# A nanobody against the toxin RelE

Our target was the addiction module toxin RelE from Bdellovibrionales.

Target sequence: MRRIFIYSPLILKRLAEFAEPEDKARQIENELLNNPESGDVVPATGGVRKFRLPDEGRGKGKRGGIRVFFLDLPHVEKIHLLYLLRKGESTDLAADEKKLLRDLVLILKRESKP

Starting nanobody, numbered sequentially along the chain: EVQLVESGGGLVQAGGSLRLSCAASGFTISKYNSYWYRQAPGKEREWVAAIFTWGEITYADSVKGRFTISRDNSKNTVYLQMNSLKPEDTAVYYCNVFLVDGPYGRPSYWGQGTQVTVSS

Every structure and outcome here came from prediction, and no affinity was measured.

## CDR3 and its neighbours

We begin with V100R + Y104G + R106L, under which predicted binding was far worse than that of the starting design, our first reference. The binder's Val100 had rested on the target's Leu12, its Tyr104 had covered the target's Arg26, Glu29, Asn30 and Leu33, and its Arg106 had formed a salt bridge with Glu29. The variant could not be placed reliably, perhaps because it surrendered so much at once.

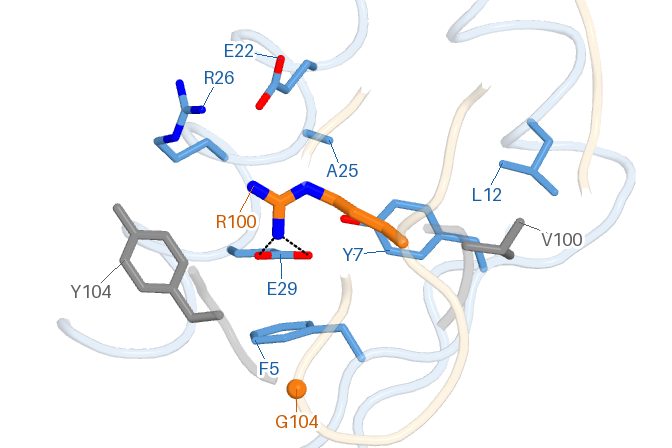
V100R and Y104G near the target's Leu12, Arg26 and Glu29, with old side chains gray, new ones orange and target residues blue. Throughout, dashed lines are the polar contacts of just the one model drawn; the text follows the consensus of the predictions, so the two can differ.

With Y35L + F98L + Y104R applied, binding was presumably enhanced, and this became the reference. The binder's Leu35 kept the contact with the target's Ala16. Its Leu98 met the target's Leu12 and Pro21, where phenylalanine had met Glu22 and Ala25. Its Arg104 traded the broad tyrosine contact for a salt bridge to the target's Glu29 and a hydrogen bond to Asn30. Charge pairing may have helped, but the whole pose shifted, so no single substitution can take the credit.

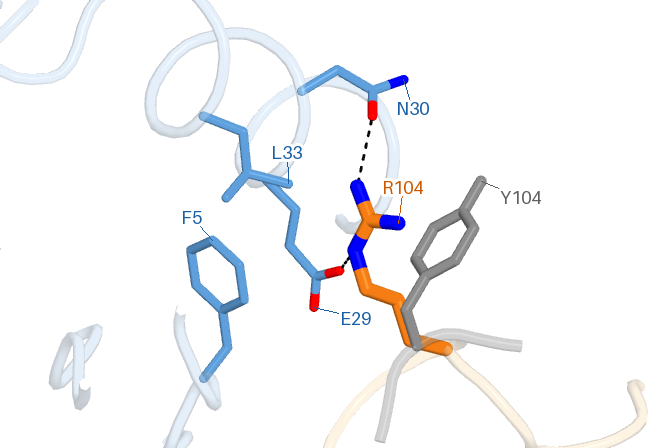
Y104R in overlay, beside the target's Glu29, Asn30 and Leu33.

## CDR2 and CDR3 around the target's Leu12 and Glu22

Following F52W + G102I + P107N, predicted binding was sharply reduced, with no dependable pose. The binder's Phe52 had lain against the target's Leu12 and Lys13, while Gly102 and Pro107 had made little or no contact. Tryptophan may have been too bulky, or the other substitutions may have reshaped CDR3.

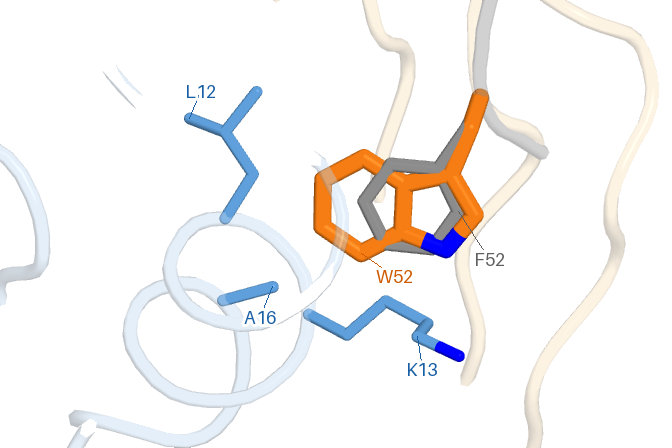
F52W in overlay, by the target's Leu12, Lys13 and Ala16.

For F52S + D101S + G102R, expected binding was also far lower, and the pose uncertain. The binder's Asp101 had only grazed the target's Phe5 and Tyr7. The more obvious loss was the ring at binder position 52, whose nonpolar surface serine could not supply, though that explanation was not isolated here.

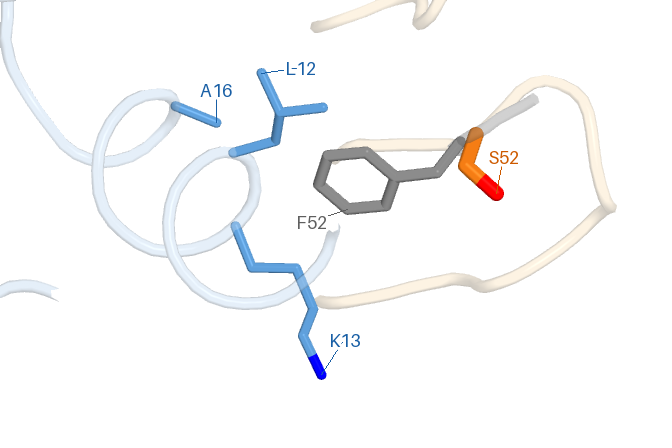
F52S in overlay, by the target's Leu12, Lys13 and Ala16.

With I57L + L99S + G102P + P103R in place, the binder was predicted to outperform the reference, and all four were carried forward. Only the binder's Ser99 made steady contact, through a backbone hydrogen bond to the target's Glu22, which leucine had merely brushed. Elsewhere, its Tyr37 reached the target's Ala19 and its Thr58 reached Lys13, while its Arg104 lost the hydrogen bond to Asn30. Moving the proline may have reorganised CDR3, but the contacts did not settle the cause.

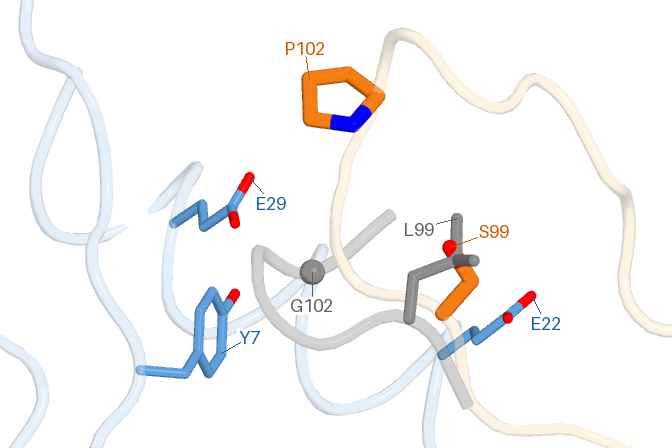
L99S and G102P with the target's Tyr7, Glu22 and Glu29.

For predicted binding, L98N + R106L + S108T was very harmful, leaving no trustworthy pose. The binder's Leu98 had sat against the target's Pro21 and Glu22, while its Arg106 and Ser108 had only skimmed Glu22. Polar asparagine may have suited the proline's nonpolar ring poorly, and a positive charge near the glutamate was lost too.

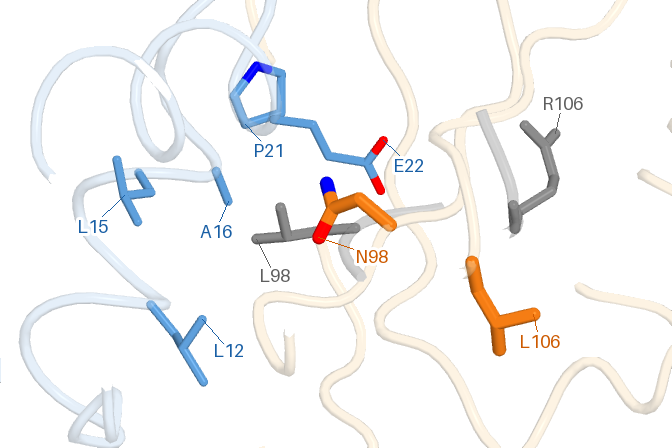
L98N and R106L in overlay, near the target's Leu12, Pro21 and Glu22.

Under F52R alone, modelled binding was far worse, and the binder's placement became unclear. Its Phe52 had by now touched the target's Leu12, Lys13 and Ala16. Arginine probably brought an unwelcome charge to a largely nonpolar patch beside a lysine.

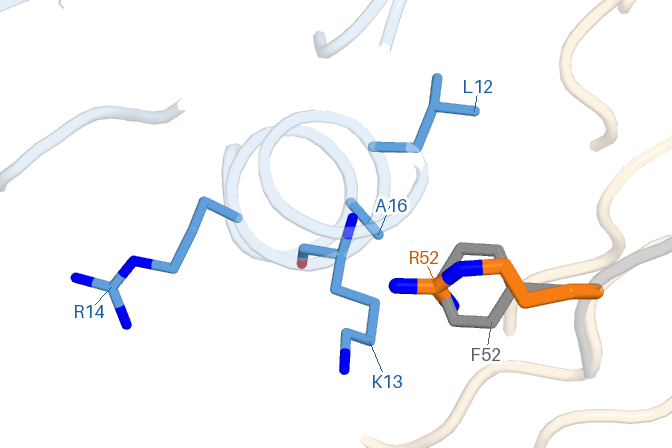
F52R in overlay, near the target's Leu12, Lys13 and Ala16.

Would another nonpolar side chain do? With F52L applied, binding was presumably much reduced, again without a reliable pose. Leucine added no charge, so hydrophobicity alone seemed insufficient. Spanning those same target residues may have required phenylalanine's size and flat shape.

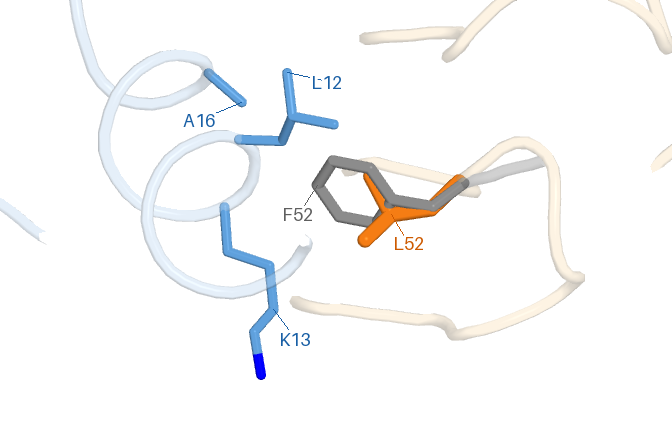
F52L in overlay, near the target's Leu12, Lys13 and Ala16.

Following F52Y + L98Q + S99R, predicted binding fell steeply and the pose was unresolved. Tyrosine added only a hydroxyl to the binder's ring. However, glutamine also replaced the leucine against the target's Pro21, and arginine replaced the serine whose backbone bonded to the target's Glu22. Any of these could have been responsible.

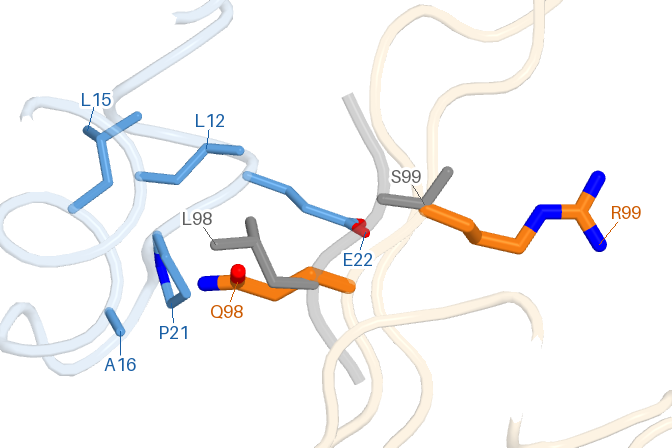
L98Q and S99R in overlay, near the target's Pro21 and Glu22.

For P107T, expected binding was higher, and this variant became the reference. The binder's Pro107 had only brushed the target's Glu22, and threonine made no steady contact, so the benefit was probably indirect. The binder's Arg106 now lay on the target's Ala25, albeit near the like-charged Arg26, and its framework Arg45 hydrogen-bonded to the backbone of the target's Ala19. The binder's Leu98 left Pro21, and its Trp110 lost a hydrogen bond to Glu20. Removing proline's backbone constraint may have let the loop settle differently.

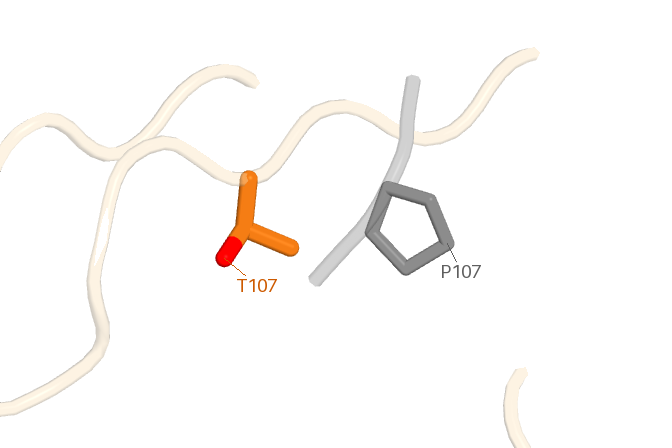
P107T in overlay, with no target residue near enough to draw.

## The face around the target's Lys13 and Ala16

With L35Y + F52Y + P102N + R103P in place, the binder was predicted to fall far short of the reference, with no credible pose. Its Leu35 and Phe52 had shared the target's Ala16, and its Pro102 had come to rest on the target's Ile4. The two tyrosines may have crowded each other, although moving the proline was another possible cause.

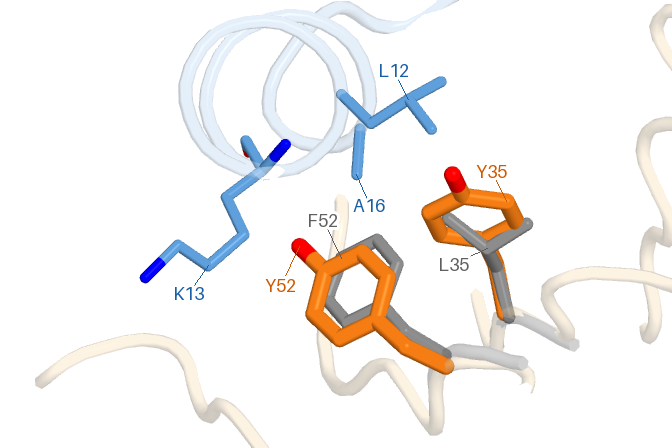
F52Y and L35Y in overlay, around the target's Leu12, Lys13 and Ala16.

For modelled binding, E56I + N96I + S108N was severely harmful, and the pose was in doubt. The binder's Glu56 had formed a salt bridge with the target's Lys13, which isoleucine could not do. Its Asn96 had been at the fringe of the target's Pro21, and its Ser108 against Glu22. The lost charge pair was a plausible culprit.

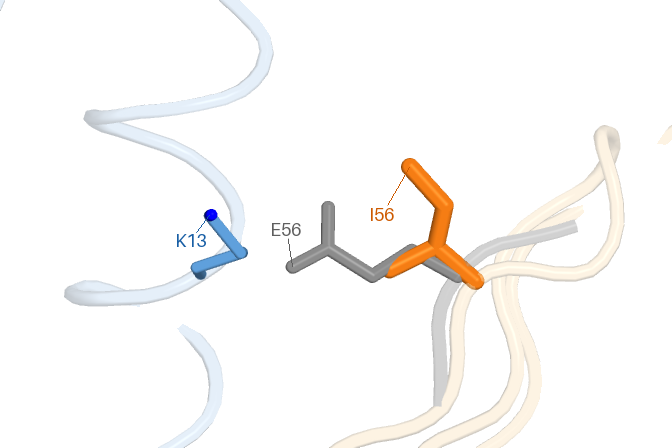
E56I in overlay, beside the target's Lys13.

Under E56R alone, predicted binding was again far worse, with no clear placement. A positive side chain now stood where the binder's glutamate had paired with the target's Lys13. Both substitutions at this position fitted the idea that the lysine needed an acidic partner.

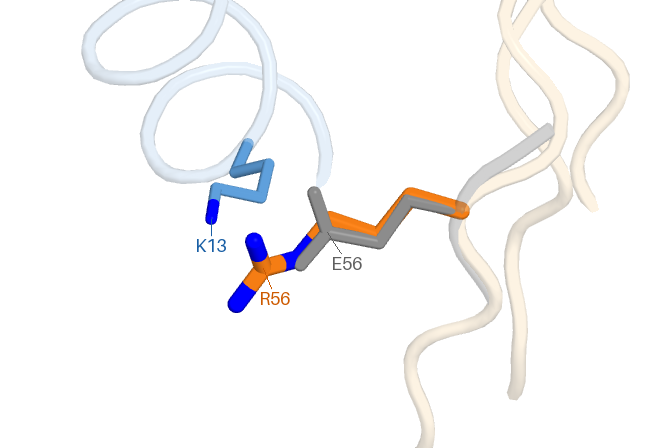
E56R in overlay, beside the target's Lys13.

## Across the target's Tyr7, Leu12 and Glu22

With L35Y + T58S + L98F + V100T applied, binding was presumably reduced, so the reference stayed. The binder's Tyr35 still touched the target's Ala16, but its Phe52 no longer did, and Ser58 lost threonine's contact with the target's Lys13. The binder's Phe98 added the target's Leu12 to its Glu22 contact, while Thr100 kept the target's Tyr7 but lost Leu12. Small losses of nonpolar contact may have outweighed what the larger rings offered.

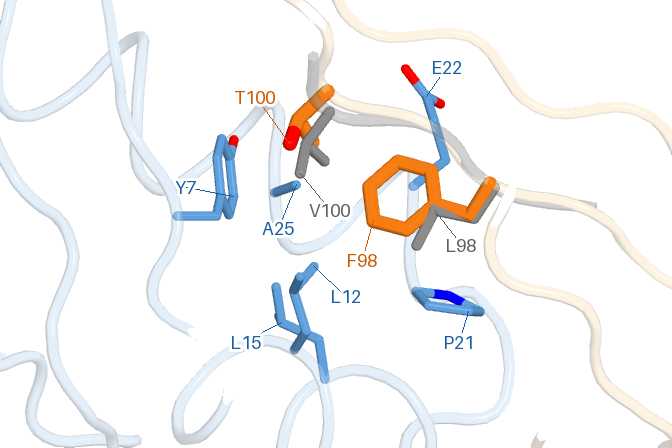
L98F and V100T with the target's Tyr7, Leu12 and Glu22.

Following W54Y + T58E + L98H + R106E, expected binding was greatly reduced, and no convincing pose emerged. The binder's Trp54 had covered the target's Pro9 and Leu12, and its Arg106 had formed salt bridges with the target's Glu22 and Glu29. A glutamate between those acids was probably repelled, though the binder's contacts at positions 54, 58 and 98 were also at stake.

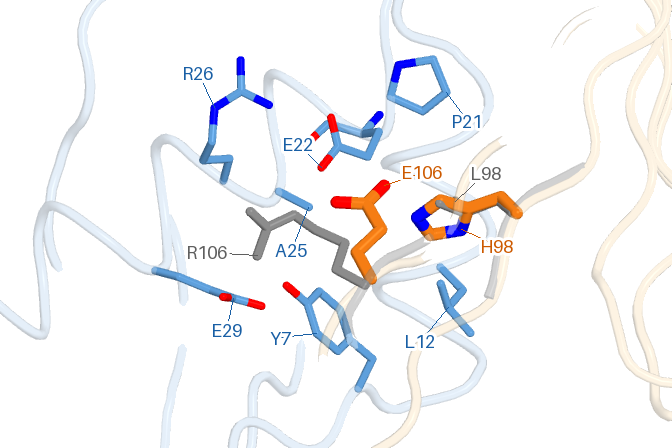
R106E and L98H in overlay, near the target's Glu22, Arg26 and Glu29.

For W54V + V100W + R106L, predicted binding was lower. The binder's Trp100 kept valine's contacts with the target's Tyr7 and Leu12, added Ile6, and hydrogen-bonded to the backbone of Phe5. But its Val54 lost the target's Pro9 and Leu12, its Leu106 exchanged the salt bridges for contact with Tyr7, and its Phe52 slipped off Leu12. The new contacts apparently did not repay those losses.

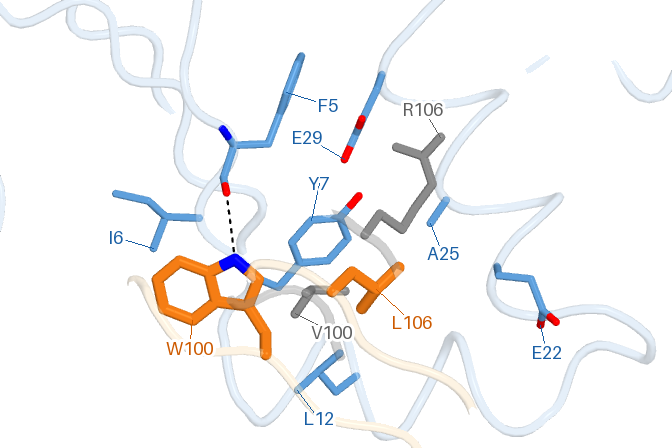
R106L and V100W with the target's Phe5, Tyr7, Glu22 and Glu29.

With L35K + W54F + R106N + S108Y in place, the binder was predicted to underperform the reference by a wide margin, without a settled pose. Lysine put a charge where the binder's Leu35 had met the target's Ala16, and phenylalanine shrank the ring over the target's Pro9. Asparagine could not keep the salt bridges of the binder's Arg106, and tyrosine added bulk beside the target's Glu22. Their individual effects could not be separated.

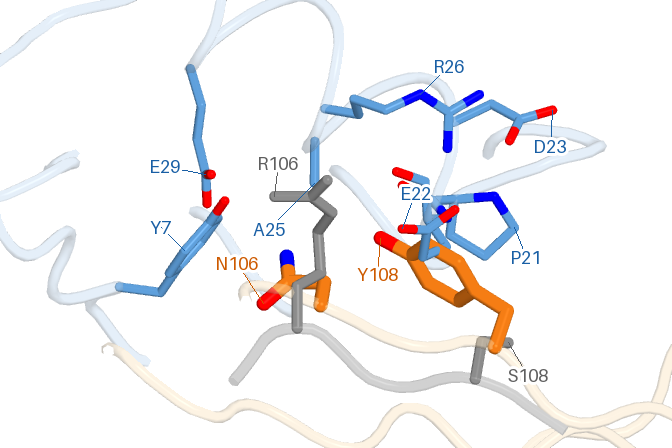
R106N and S108Y in overlay, near the target's Glu22, Ala25 and Glu29.

## What this target asks of a binder

The best design carried Y35L + I57L + F98L + L99S + G102P + P103R + Y104R + P107T. It had a confidently modelled interface and was predicted to bind far better than the start.

Final sequence: EVQLVESGGGLVQAGGSLRLSCAASGFTISKYNSLWYRQAPGKEREWVAAIFTWGELTYADSVKGRFTISRDNSKNTVYLQMNSLKPEDTAVYYCNVLSVDPRRGRTSYWGQGTQVTVSS

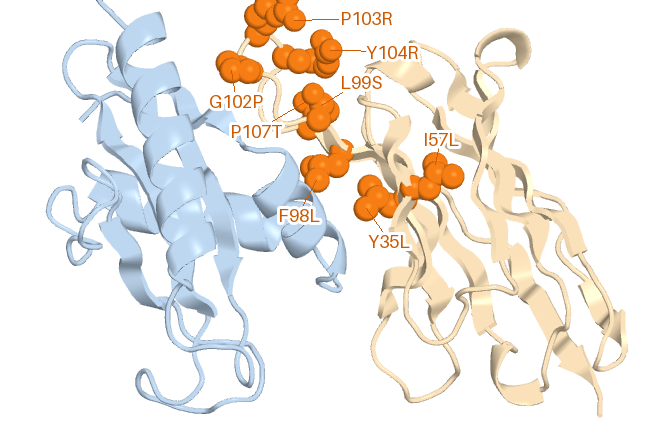
The final complex, with the target pale blue, the binder pale orange and side chains that differ from the start as orange spheres.

The predictions favored nonpolar cover for the target's Pro9, Leu12 and Ala16, supplied by the binder's Leu35, Phe52, Trp54 and Val100, with framework Tyr37 and Trp47 alongside. Phe52 had the clearest support, since neither arginine nor leucine could stand in for it.

They also favored complementary charges: the binder's Glu56 for the target's Lys13, its Arg106 for the target's Glu22 and Glu29, and its Arg45 for the target's Glu20. Of these, only Glu56 was tested alone, and Arg45 was never varied. In CDR3, they preferred threonine to proline at position 107 and, less certainly, leucine at 98.

The changes to avoid, on these predictions, were replacing the binder's Phe52 and placing a positive charge opposite the target's Lys13. Shrinking the binder's Trp54, making its position 98 polar and removing its Arg106 also looked unfavorable, though these were only seen in combination with other substitutions.